Mutating an antibody Fv against an AlpA family regulator

The target was an AlpA family transcriptional regulator from Planctomycetota.

Target sequence: MAETLSPLMIDASEAARLIGVSKATWARMDSAGKVPAPVRLSAGCIRWRFAELSAWCAVGCPSRVEWEAANEQGGPPR

Starting Fv, numbered sequentially along each chain: VH: QVQLQQSGPELVRPGVSVKISCKGSGHTSTSLAAHWVRQSHVKSLEWIGVILLLPDFTNYNQRFKGKATMTVDKSSSTAYLELARLTSEDSAIYYCSRNSRSSGGLLAYWGQGTTLTVSS VL: DIMLTQSPLSLPVSLGDQASISCRSSQGLVDSDGNTYLEWYLQKPGQSPKLLIYKASNRASGVPDRFSGSGSGTDFILKISRVEAEDLGVYYCFQTYDDISTFGGGTKLEIK

The two are predicted to dock like this:
């Protein structure tokens, strides 16, 4: 099944802008496990799903560990 | 329209602490982060740091670690900057700033500034 | 910390002149994503700073097209093609390349 990459896959620069921090600060938050894990599309191509970030914000921005634990209960992402 | 309202001017003696507030209106969905910036009498701007309403995250300019403490009240969307053990070198205008989701730059909205005067 | 050095410190102009303001960084501001993390702000007398330029060359919303930013690596320039009275004030460059952001020392644009 062909899957179209959507404009809803955003890079670190766009994720940082949406949260209100610099890209460098976003990278520090990512390294500290403060945000959902990125999706690796290819070597050197790391993105976040906008829908996932939106859902994460809606439940109060839990840590990566807490976020992943909650999503394991809901089944695998598509 | 988004506005950032800061607490009024402070005139204090050396050695005390002050706490400056920054309350947002009309922008509950525009930014999760509050930035603090200082402007001294030499007209130099200095970035103090950033604090997020969510998640709990702070990043301080190293020059202000131990001097400045940033906090937030999530229920009122109010950011605070506390400055400890004040000296005359801390006299400055202190700004809060937030981005917006449509902004390309980091500091899109600015408060009116809070003038702190530390006199001996 | 990344140090930004602006020149000149004061730039007297006549209305209608072109003005150029320089900002030099102690290290490169281009990230692996190809973006350049430099911004320009204008502070008019008695006001808070206002965003003019982000990512070295992009004008913020509502900024007139007489303002242009350029530069690469460590050397950046803000140009004003035809100075107007509303452009007077102090211009600051600002880097967001590092997680500790820093400002330049400022350049005052003033009438001769």
């Amino acid at each position: 099944m062909a899957e179209t990459l959507s404009p809803l896959m955003i890079d670190a620069s766009e994720a940082a802008r949406l949260i209100g921090v610099s890209k460098a600060t976003w990278a520090r938050m990512d390294s500290a496990g403060k945000v959902p894990a990125p999706v690796r599309l290819s070597a050197g191509c790391i993105r976040w799903r906008f829908a996932e970030l939106s859902a994460w914000c809606a439940v109060g921005c839990p840590s990566r560990v807490e976020w992943e634990a909650a999503n394991e209960q809901g089944g695998p992402p598509r | 329209q988004v506005q950032l309202q800061q607490s009024g001017p402070e005139l204090v003696r050396p050695g005390v602490s002050v706490k400056i507030s920054c309350k947002g209106s009309g922008h509950t969905s525009t930014s999760l982060a509050a930035h603090w910036v200082r402007q001294s009498h030499v007209k130099s701007l200095e970035w103090i740091g950033v604090i997020l309403l969510l998640p709990d995250f702070t990043n301080y300019n190293q020059r202000f670690k131990g001097k400045a403490t940033m906090t937030v009240d999530k229920s009122s969307s109010t950011a605070y900057l506390e400055l400890a053990r004040l000296t005359s070198e801390d006299s400055a205008i202190y700004y809060c700033s937030r981005n917006s989701r449509s902004s390309g730059g980091l500091l899109a909205y600015w408060g009116q500034g809070t003038t702190l005067t530390v006199s001996s | 910390d990344i140090m930004l050095t602006q020149s000149p410190l004061s730039l007297p102009v006549s209305l209608g002149d072109q003005a150029s303001i320089s900002c030099r960084s102690s290290q490169g501001l281009v990230d692996s994503d190809g973006n350049t993390y430099l911004e320009w702000y204008l502070q008019k007398p008695g006001q808070s700073p206002k965003l003019l330029i982000y990512k070295a060359s992009n004008r913020a919303s509502g900024v007139p097209d007489r303002f242009s930013g350029s530069g690469s690596g460590t050397d950046f320039i803000l140009k004003i093609s035809r100075v107007e009275a509303e452009d007077l004030g102090v211009y600051y460059c600002f880097q967001t390349y590092d997680d500790i952001s820093t400002f330049g020392g400022g350049t005052k644009l003033e009438i001769k």

All structures and binding outcomes described here were predicted by computation, and none was measured.

1. The first variant combined heavy-chain D56→W/R101→D with light-chain K55→L. Heavy-chain R101, in CDR-H3, had made a backbone hydrogen bond to target R17 and rested against L18, while heavy-chain D56 and light-chain K55 had grazed target K34 and S13, respectively. Predicted binding was much weaker, so the starting design remained the template for further mutation. No reliable complex emerged, leaving the cause unresolved.

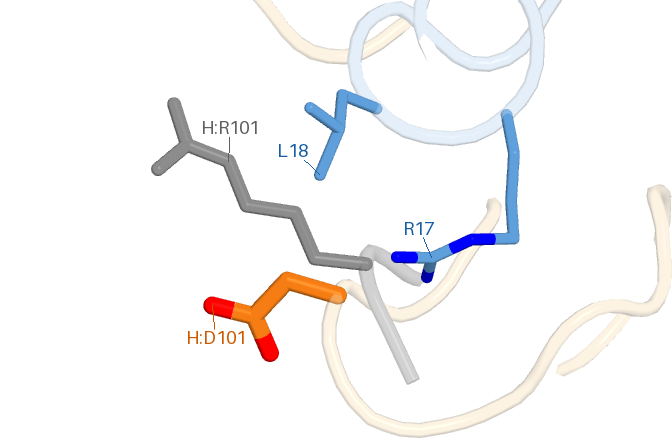
Heavy-chain R101→D is shown with target R17 and L18, with the old side chain gray, the new one orange and target residues blue. Throughout, dashed lines are the polar contacts of just the one model drawn; a bond that most other predictions lack is treated as absent in the text.

2. Heavy-chain F57→W was paired with light-chain D99→E. The CDR-H2 phenylalanine had lain against target T25, R28 and M29, and the CDR-L3 aspartate had touched target A24 and formed a salt bridge with R28. Predicted affinity was essentially unchanged, and the template stayed. The tryptophan traded target T25 for K34, and the glutamate kept the salt bridge. Packing lost at heavy-chain L52 and P55 may have offset any gain.

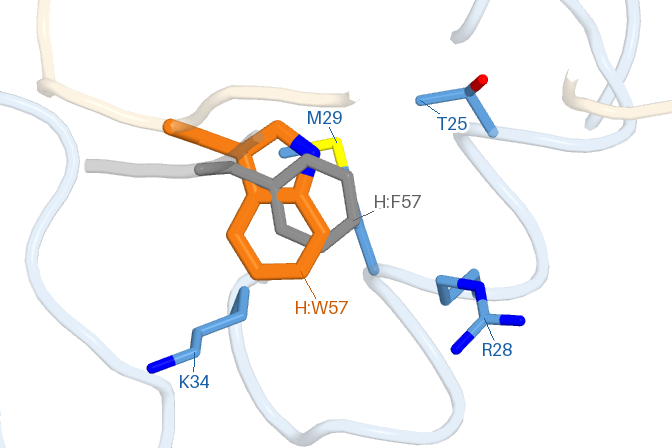
Heavy-chain F57→W appears with target T25, R28, M29 and K34.

3. Heavy-chain S31→P and light-chain D98→F altered marginal contacts: the CDR-H1 serine had brushed target I19 and G20, and the CDR-L3 aspartate target S22 and A24. Computed binding went down, and both mutations were dropped. Neither new residue engaged the target closely, while heavy-chain P55 lost target M29 and W56 and light-chain D99 lost A24, suggesting a shifted fit.

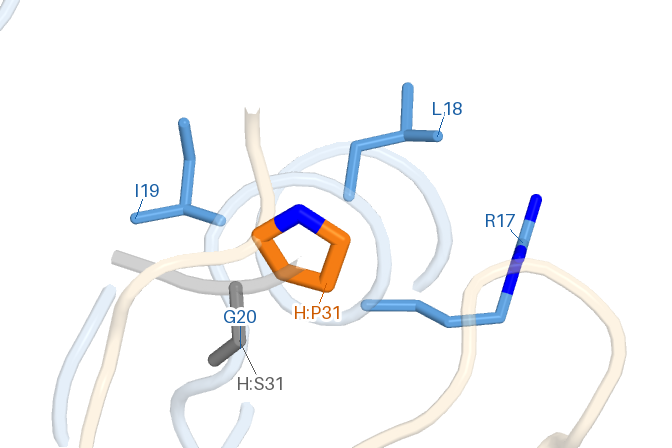
Heavy-chain S31→P is drawn with target R17, L18, I19 and G20.

4. In heavy-chain D56→L/L106→G, the original CDR-H2 aspartate had skimmed target K34, and the CDR-H3 leucine had covered target V21 and S22. The pair was predicted to impair binding severely and was discarded. The variant could not be placed with confidence. Glycine plausibly removed useful packing, though the lost negative charge may also have mattered.

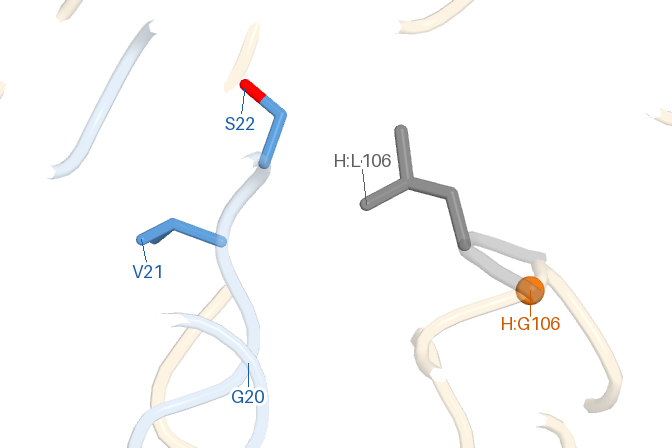
Heavy-chain L106→G is shown with target G20, V21 and S22.

5. Heavy-chain P55→S/L106→I came with light-chain D31→K. The CDR-H2 proline had sat against target M29, W56 and C61, the leucine against V21 and S22, and the CDR-L1 aspartate had paired with target K23. Predicted affinity was lower, and the template was retained. The binding geometry was uncertain, but repulsion between lysines and a polar serine on a nonpolar patch were both possible causes.

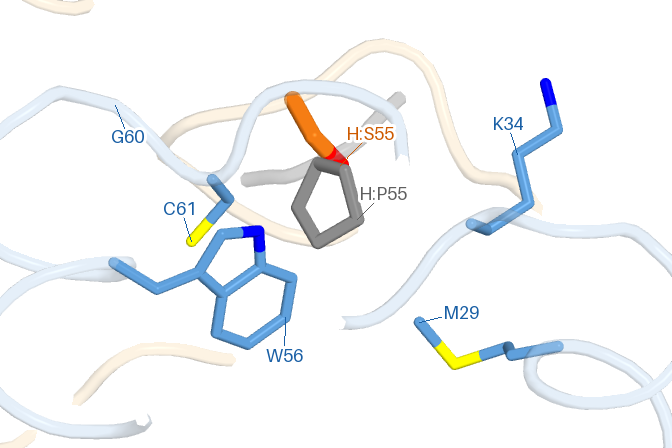
Heavy-chain P55→S appears with target M29, K34, W56, G60 and C61.

6. Heavy-chain P55→I/F57→W was joined by light-chain D99→E. The proline had contacted target M29, W56 and C61, the phenylalanine T25, R28 and M29, and the aspartate A24 and R28. Predicted binding was stronger, and this variant became the template. Isoleucine kept the proline's partners, tryptophan added target K34, and glutamate lay along target R28 while preserving the salt bridge. Hydrogen bonds formed from heavy-chain S103 to target R17 and from light-chain Y37 to target S13. Heavy-chain N99 moved its hydrogen bond from the backbone of target R17 to that of L18, and heavy-chain L106 lost target S22. Because the other two mutations had been neutral together in variant 2, isoleucine appeared to make the difference in this background, perhaps by fitting the nonpolar patch better or freeing the loop from proline's constraint.

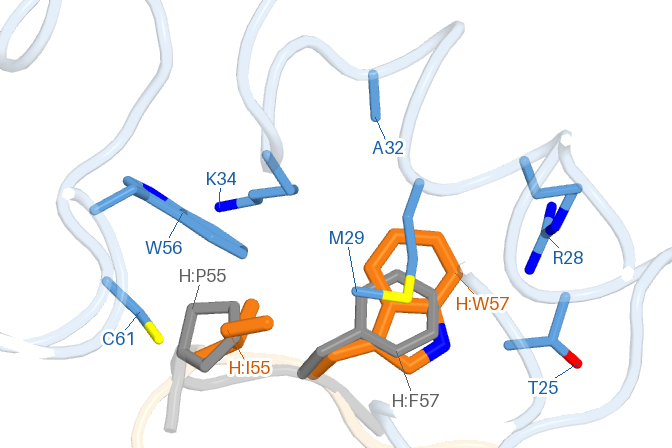
Heavy-chain P55→I/F57→W is drawn with target T25, R28, M29, A32, K34, W56 and C61.

7. This variant carried heavy-chain A33→V/S103→D and light-chain D33→S. The CDR-H1 alanine had nestled against target G20, the CDR-H3 serine had bonded through its backbone to target R17, and the CDR-L1 aspartate had paired with target K23. Computed binding fell sharply, and the mutations were dropped. The salt bridge and backbone bond disappeared. Valine reached target I19, but heavy-chain L52 lost I19 and V21, so crowding may have compounded the polar losses.

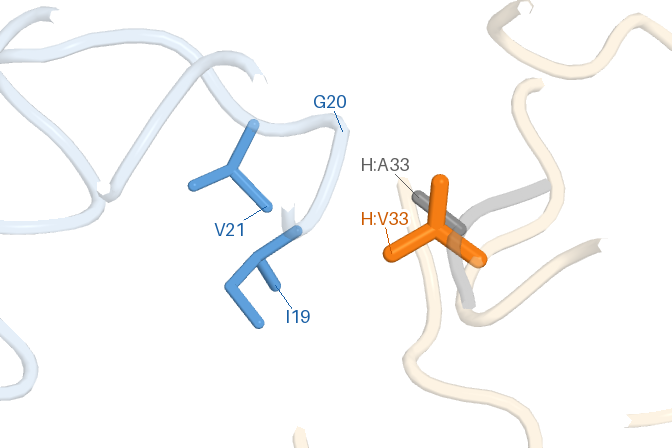
Heavy-chain A33→V is shown with target I19, G20 and V21.

8. Heavy-chain H35→S/I55→Y replaced a CDR-H1 histidine hydrogen-bonded to the backbone of target G20 and the isoleucine on target M29, W56 and C61. Predicted affinity was far lower, leaving the template unchanged. No dependable structure resulted. Serine may have been too short for the hydrogen bond, or tyrosine too large for the patch.

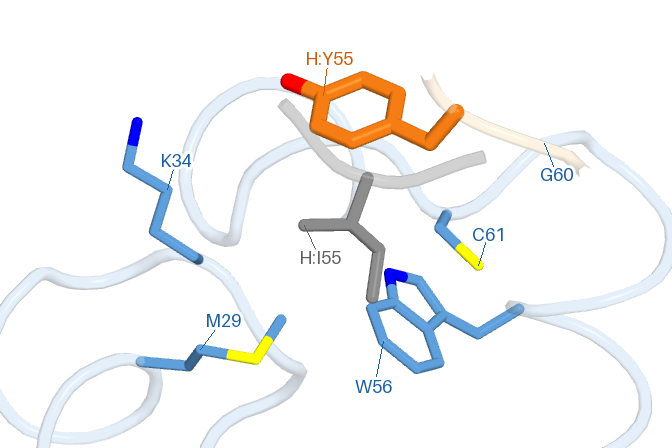
Heavy-chain I55→Y appears with target M29, K34, W56, G60 and C61.

9. Heavy-chain L52→A/R101→I accompanied light-chain D31→E. The CDR-H2 leucine had pressed against target I19, V21 and M29, the arginine had engaged R17 and L18, and the aspartate had paired with K23. Together the mutations were predicted to impair binding greatly, and the variant was set aside. Without a trustworthy complex, a cavity left by alanine was only one possible explanation.

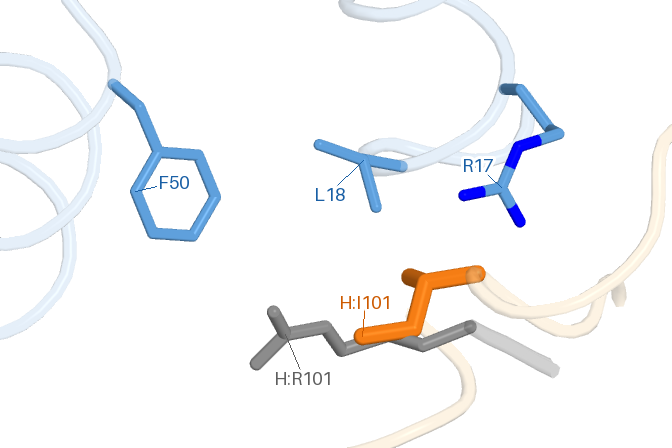
Heavy-chain R101→I is shown with target R17, L18 and F50, with the variant superimposed on the template's pose.

10. Heavy-chain D56→G was combined with light-chain Y54→H. The aspartate had lightly touched target K34, whereas the framework tyrosine had made no lasting target contact. Predicted binding was far weaker, and the template stood. Neither replacement held the target, and heavy-chain L52 and I55 lost packing. Every variant replacing heavy-chain D56 had fared very poorly, hinting that it supported CDR-H2, although it was never mutated alone.

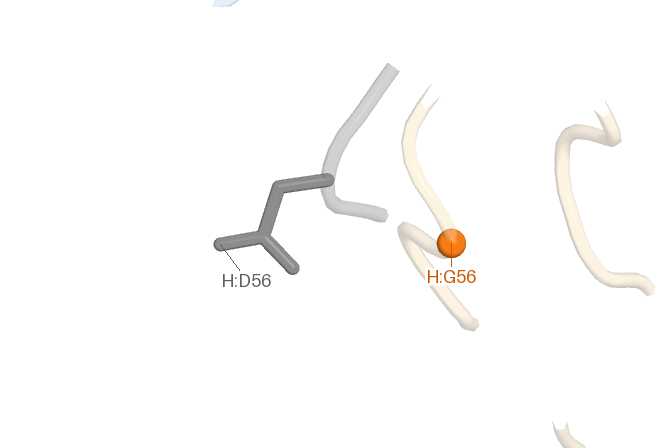
Heavy-chain D56→G is shown with the template superimposed on the variant's pose and no target residue near enough to draw.

11. Heavy-chain R101→I/S102→L changed neighbors in CDR-H3. The arginine had bonded through its backbone to target R17 and leaned on L18, and the serine had just reached R17. Computed binding went up, making this the new template. Isoleucine kept both interactions, as a backbone bond needs no particular side chain, and leucine remained peripheral. The contacts did not explain the gain, though removing a positive charge near target R17 may have helped. The loss in variant 9 therefore probably involved its other mutations.

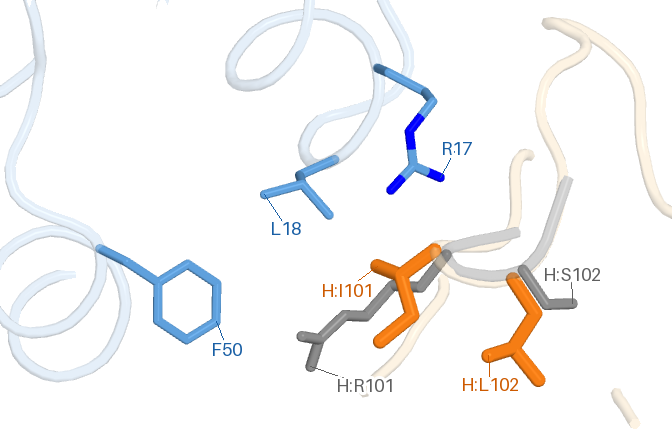
Heavy-chain R101→I/S102→L is drawn with target R17, L18 and F50.

12. Heavy-chain L52→F/S103→W put aromatic rings in place of the leucine on target I19, V21 and M29 and the serine bonded to target R17. Predicted affinity dropped steeply, and neither mutation was kept. The model settled on no convincing arrangement, and either ring may have been too bulky.

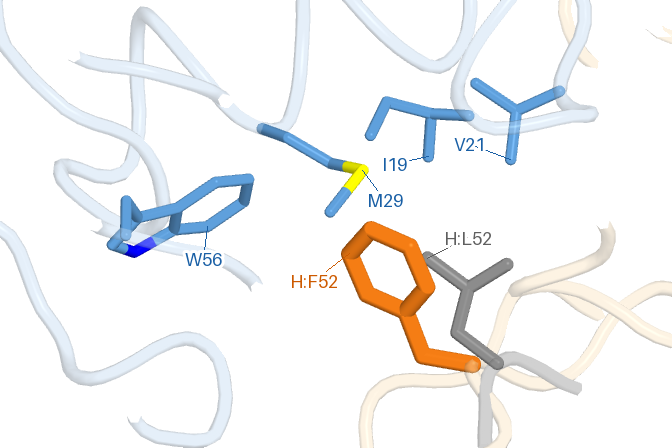
Heavy-chain L52→F appears with target I19, V21, M29 and W56.

13. In heavy-chain N99→R/I101→K, the outgoing asparagine had bonded to the backbone of target L18 and touched G20, and the isoleucine had engaged target R17 and L18. The pair was predicted to impair binding and was not adopted. Arginine bonded instead to the backbone of target V21, lysine lost the L18 packing, and heavy-chain L52 and I55 shed nonpolar contacts. Long, positive side chains probably suited the surroundings of target R17 poorly.

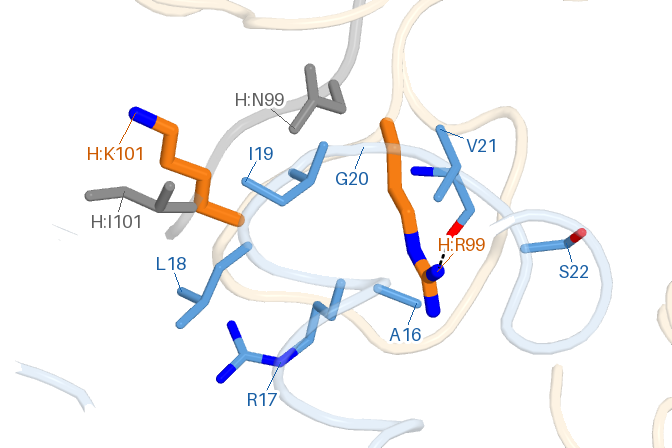
Heavy-chain N99→R/I101→K is shown with target A16, R17, L18, I19, G20, V21 and S22.

14. Heavy-chain L52→I/S103→L again replaced the leucine against target I19, V21 and M29 and the serine bonded to target R17. Predicted binding was much weaker, so the template remained. Both replacements kept those contacts and others appeared elsewhere, but heavy-chain I55 lost target M29 and W56. Isoleucine branches closer to the backbone than leucine and may have displaced CDR-H2, though the mutations were not separated.

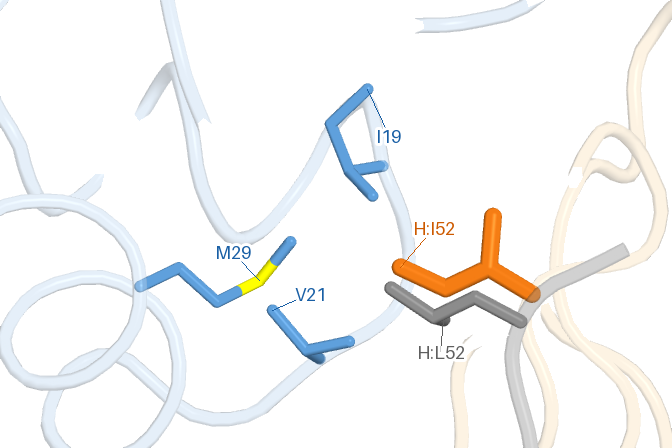
Heavy-chain L52→I is drawn with target I19, V21 and M29.

15. Heavy-chain S100→R was paired with light-chain D31→Y. The CDR-H3 serine had grazed target R17, and the aspartate had formed a salt bridge with target K23. Computed binding went far down, and the variant was discarded. Its placement was unreliable, but both changes seemed electrostatically unfavorable beside these basic target residues.

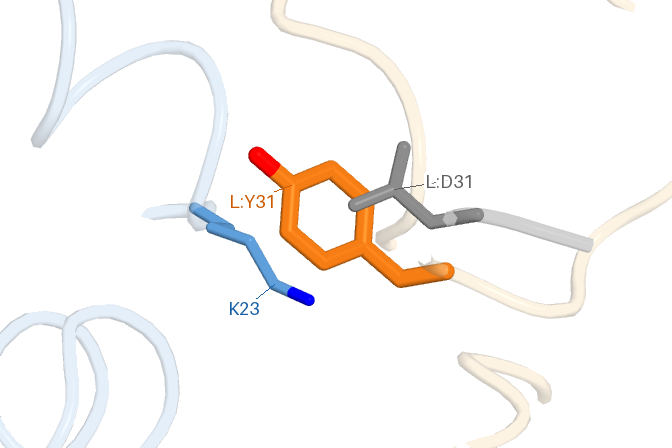
Light-chain D31→Y appears with target K23.

16. Heavy-chain L106→M came with light-chain S101→L. The leucine had rested on target V21, and the CDR-L3 serine had lacked a persistent target contact. The pair was predicted to improve binding and was carried forward. Methionine spread across target G20, V21 and S22, and the new leucine brushed S22, although light-chain Y37 lost its packing against target K23. The flexible methionine may have followed this loop more closely, but either mutation could have contributed.

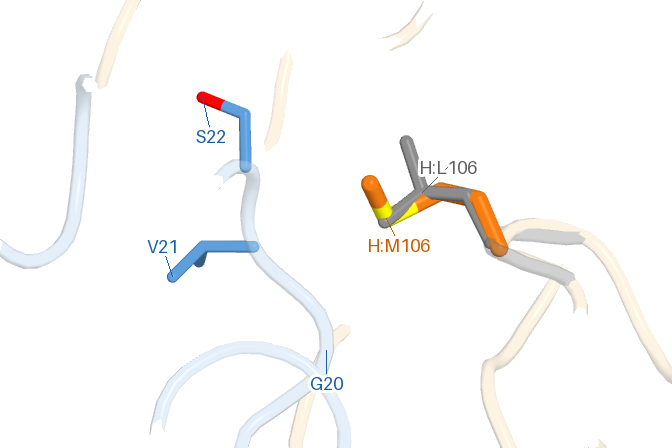
Heavy-chain L106→M is shown with target G20, V21 and S22.

The best design was variant 16, carrying heavy-chain P55→I/F57→W/R101→I/S102→L/L106→M and light-chain D99→E/S101→L. Its predicted binding was far stronger than that of the starting Fv, and its interface was modelled with confidence.

Final sequence: VH: QVQLQQSGPELVRPGVSVKISCKGSGHTSTSLAAHWVRQSHVKSLEWIGVILLLIDWTNYNQRFKGKATMTVDKSSSTAYLELARLTSEDSAIYYCSRNSILSGGMLAYWGQGTTLTVSS VL: DIMLTQSPLSLPVSLGDQASISCRSSQGLVDSDGNTYLEWYLQKPGQSPKLLIYKASNRASGVPDRFSGSGSGTDFILKISRVEAEDLGVYYCFQTYDEILTFGGGTKLEIK

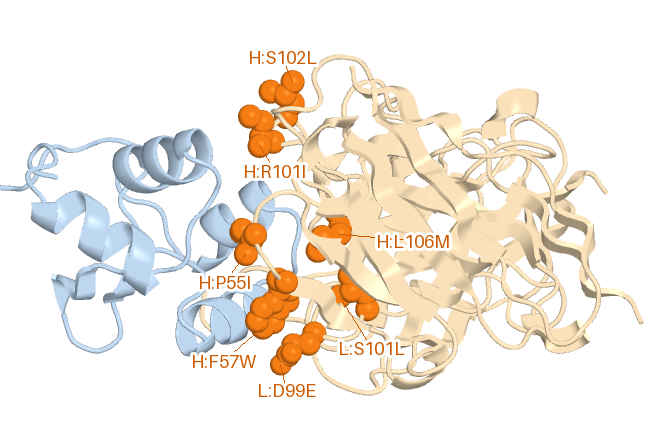
The whole final complex is shown with the target pale blue, the binder pale orange and side chains that differ from the start as orange spheres.

The predictions favored a nonpolar CDR-H2 face. Heavy-chain L52, L54 and I55 covered target I19, V21, M29, W56 and C61, while the aromatic heavy-chain W57 lay across target T25, R28, M29 and K34. Around the target's G20 loop, they favored a small heavy-chain A33, hydrogen bonds from heavy-chain H35 and N99 to the target backbone, and a flexible, nonpolar heavy-chain M106. Near target R17, the preferred residues were uncharged, with heavy-chain I101 and S103 bonding through their backbones. Acidic side chains met the other basic residues: light-chain D31 and D33 at target K23, light-chain E99 at target R28, and heavy-chain D56 at target K34.

Because mutations always came in groups, the cautions for single positions remained inferences. The predictions disfavored removing those acids, adding positive charge near target R17 or K23, reshaping heavy-chain L52, replacing heavy-chain S103 with larger residues, putting serine or tyrosine at heavy-chain position 55, and cutting back the side chains at heavy-chain positions 35 and 106.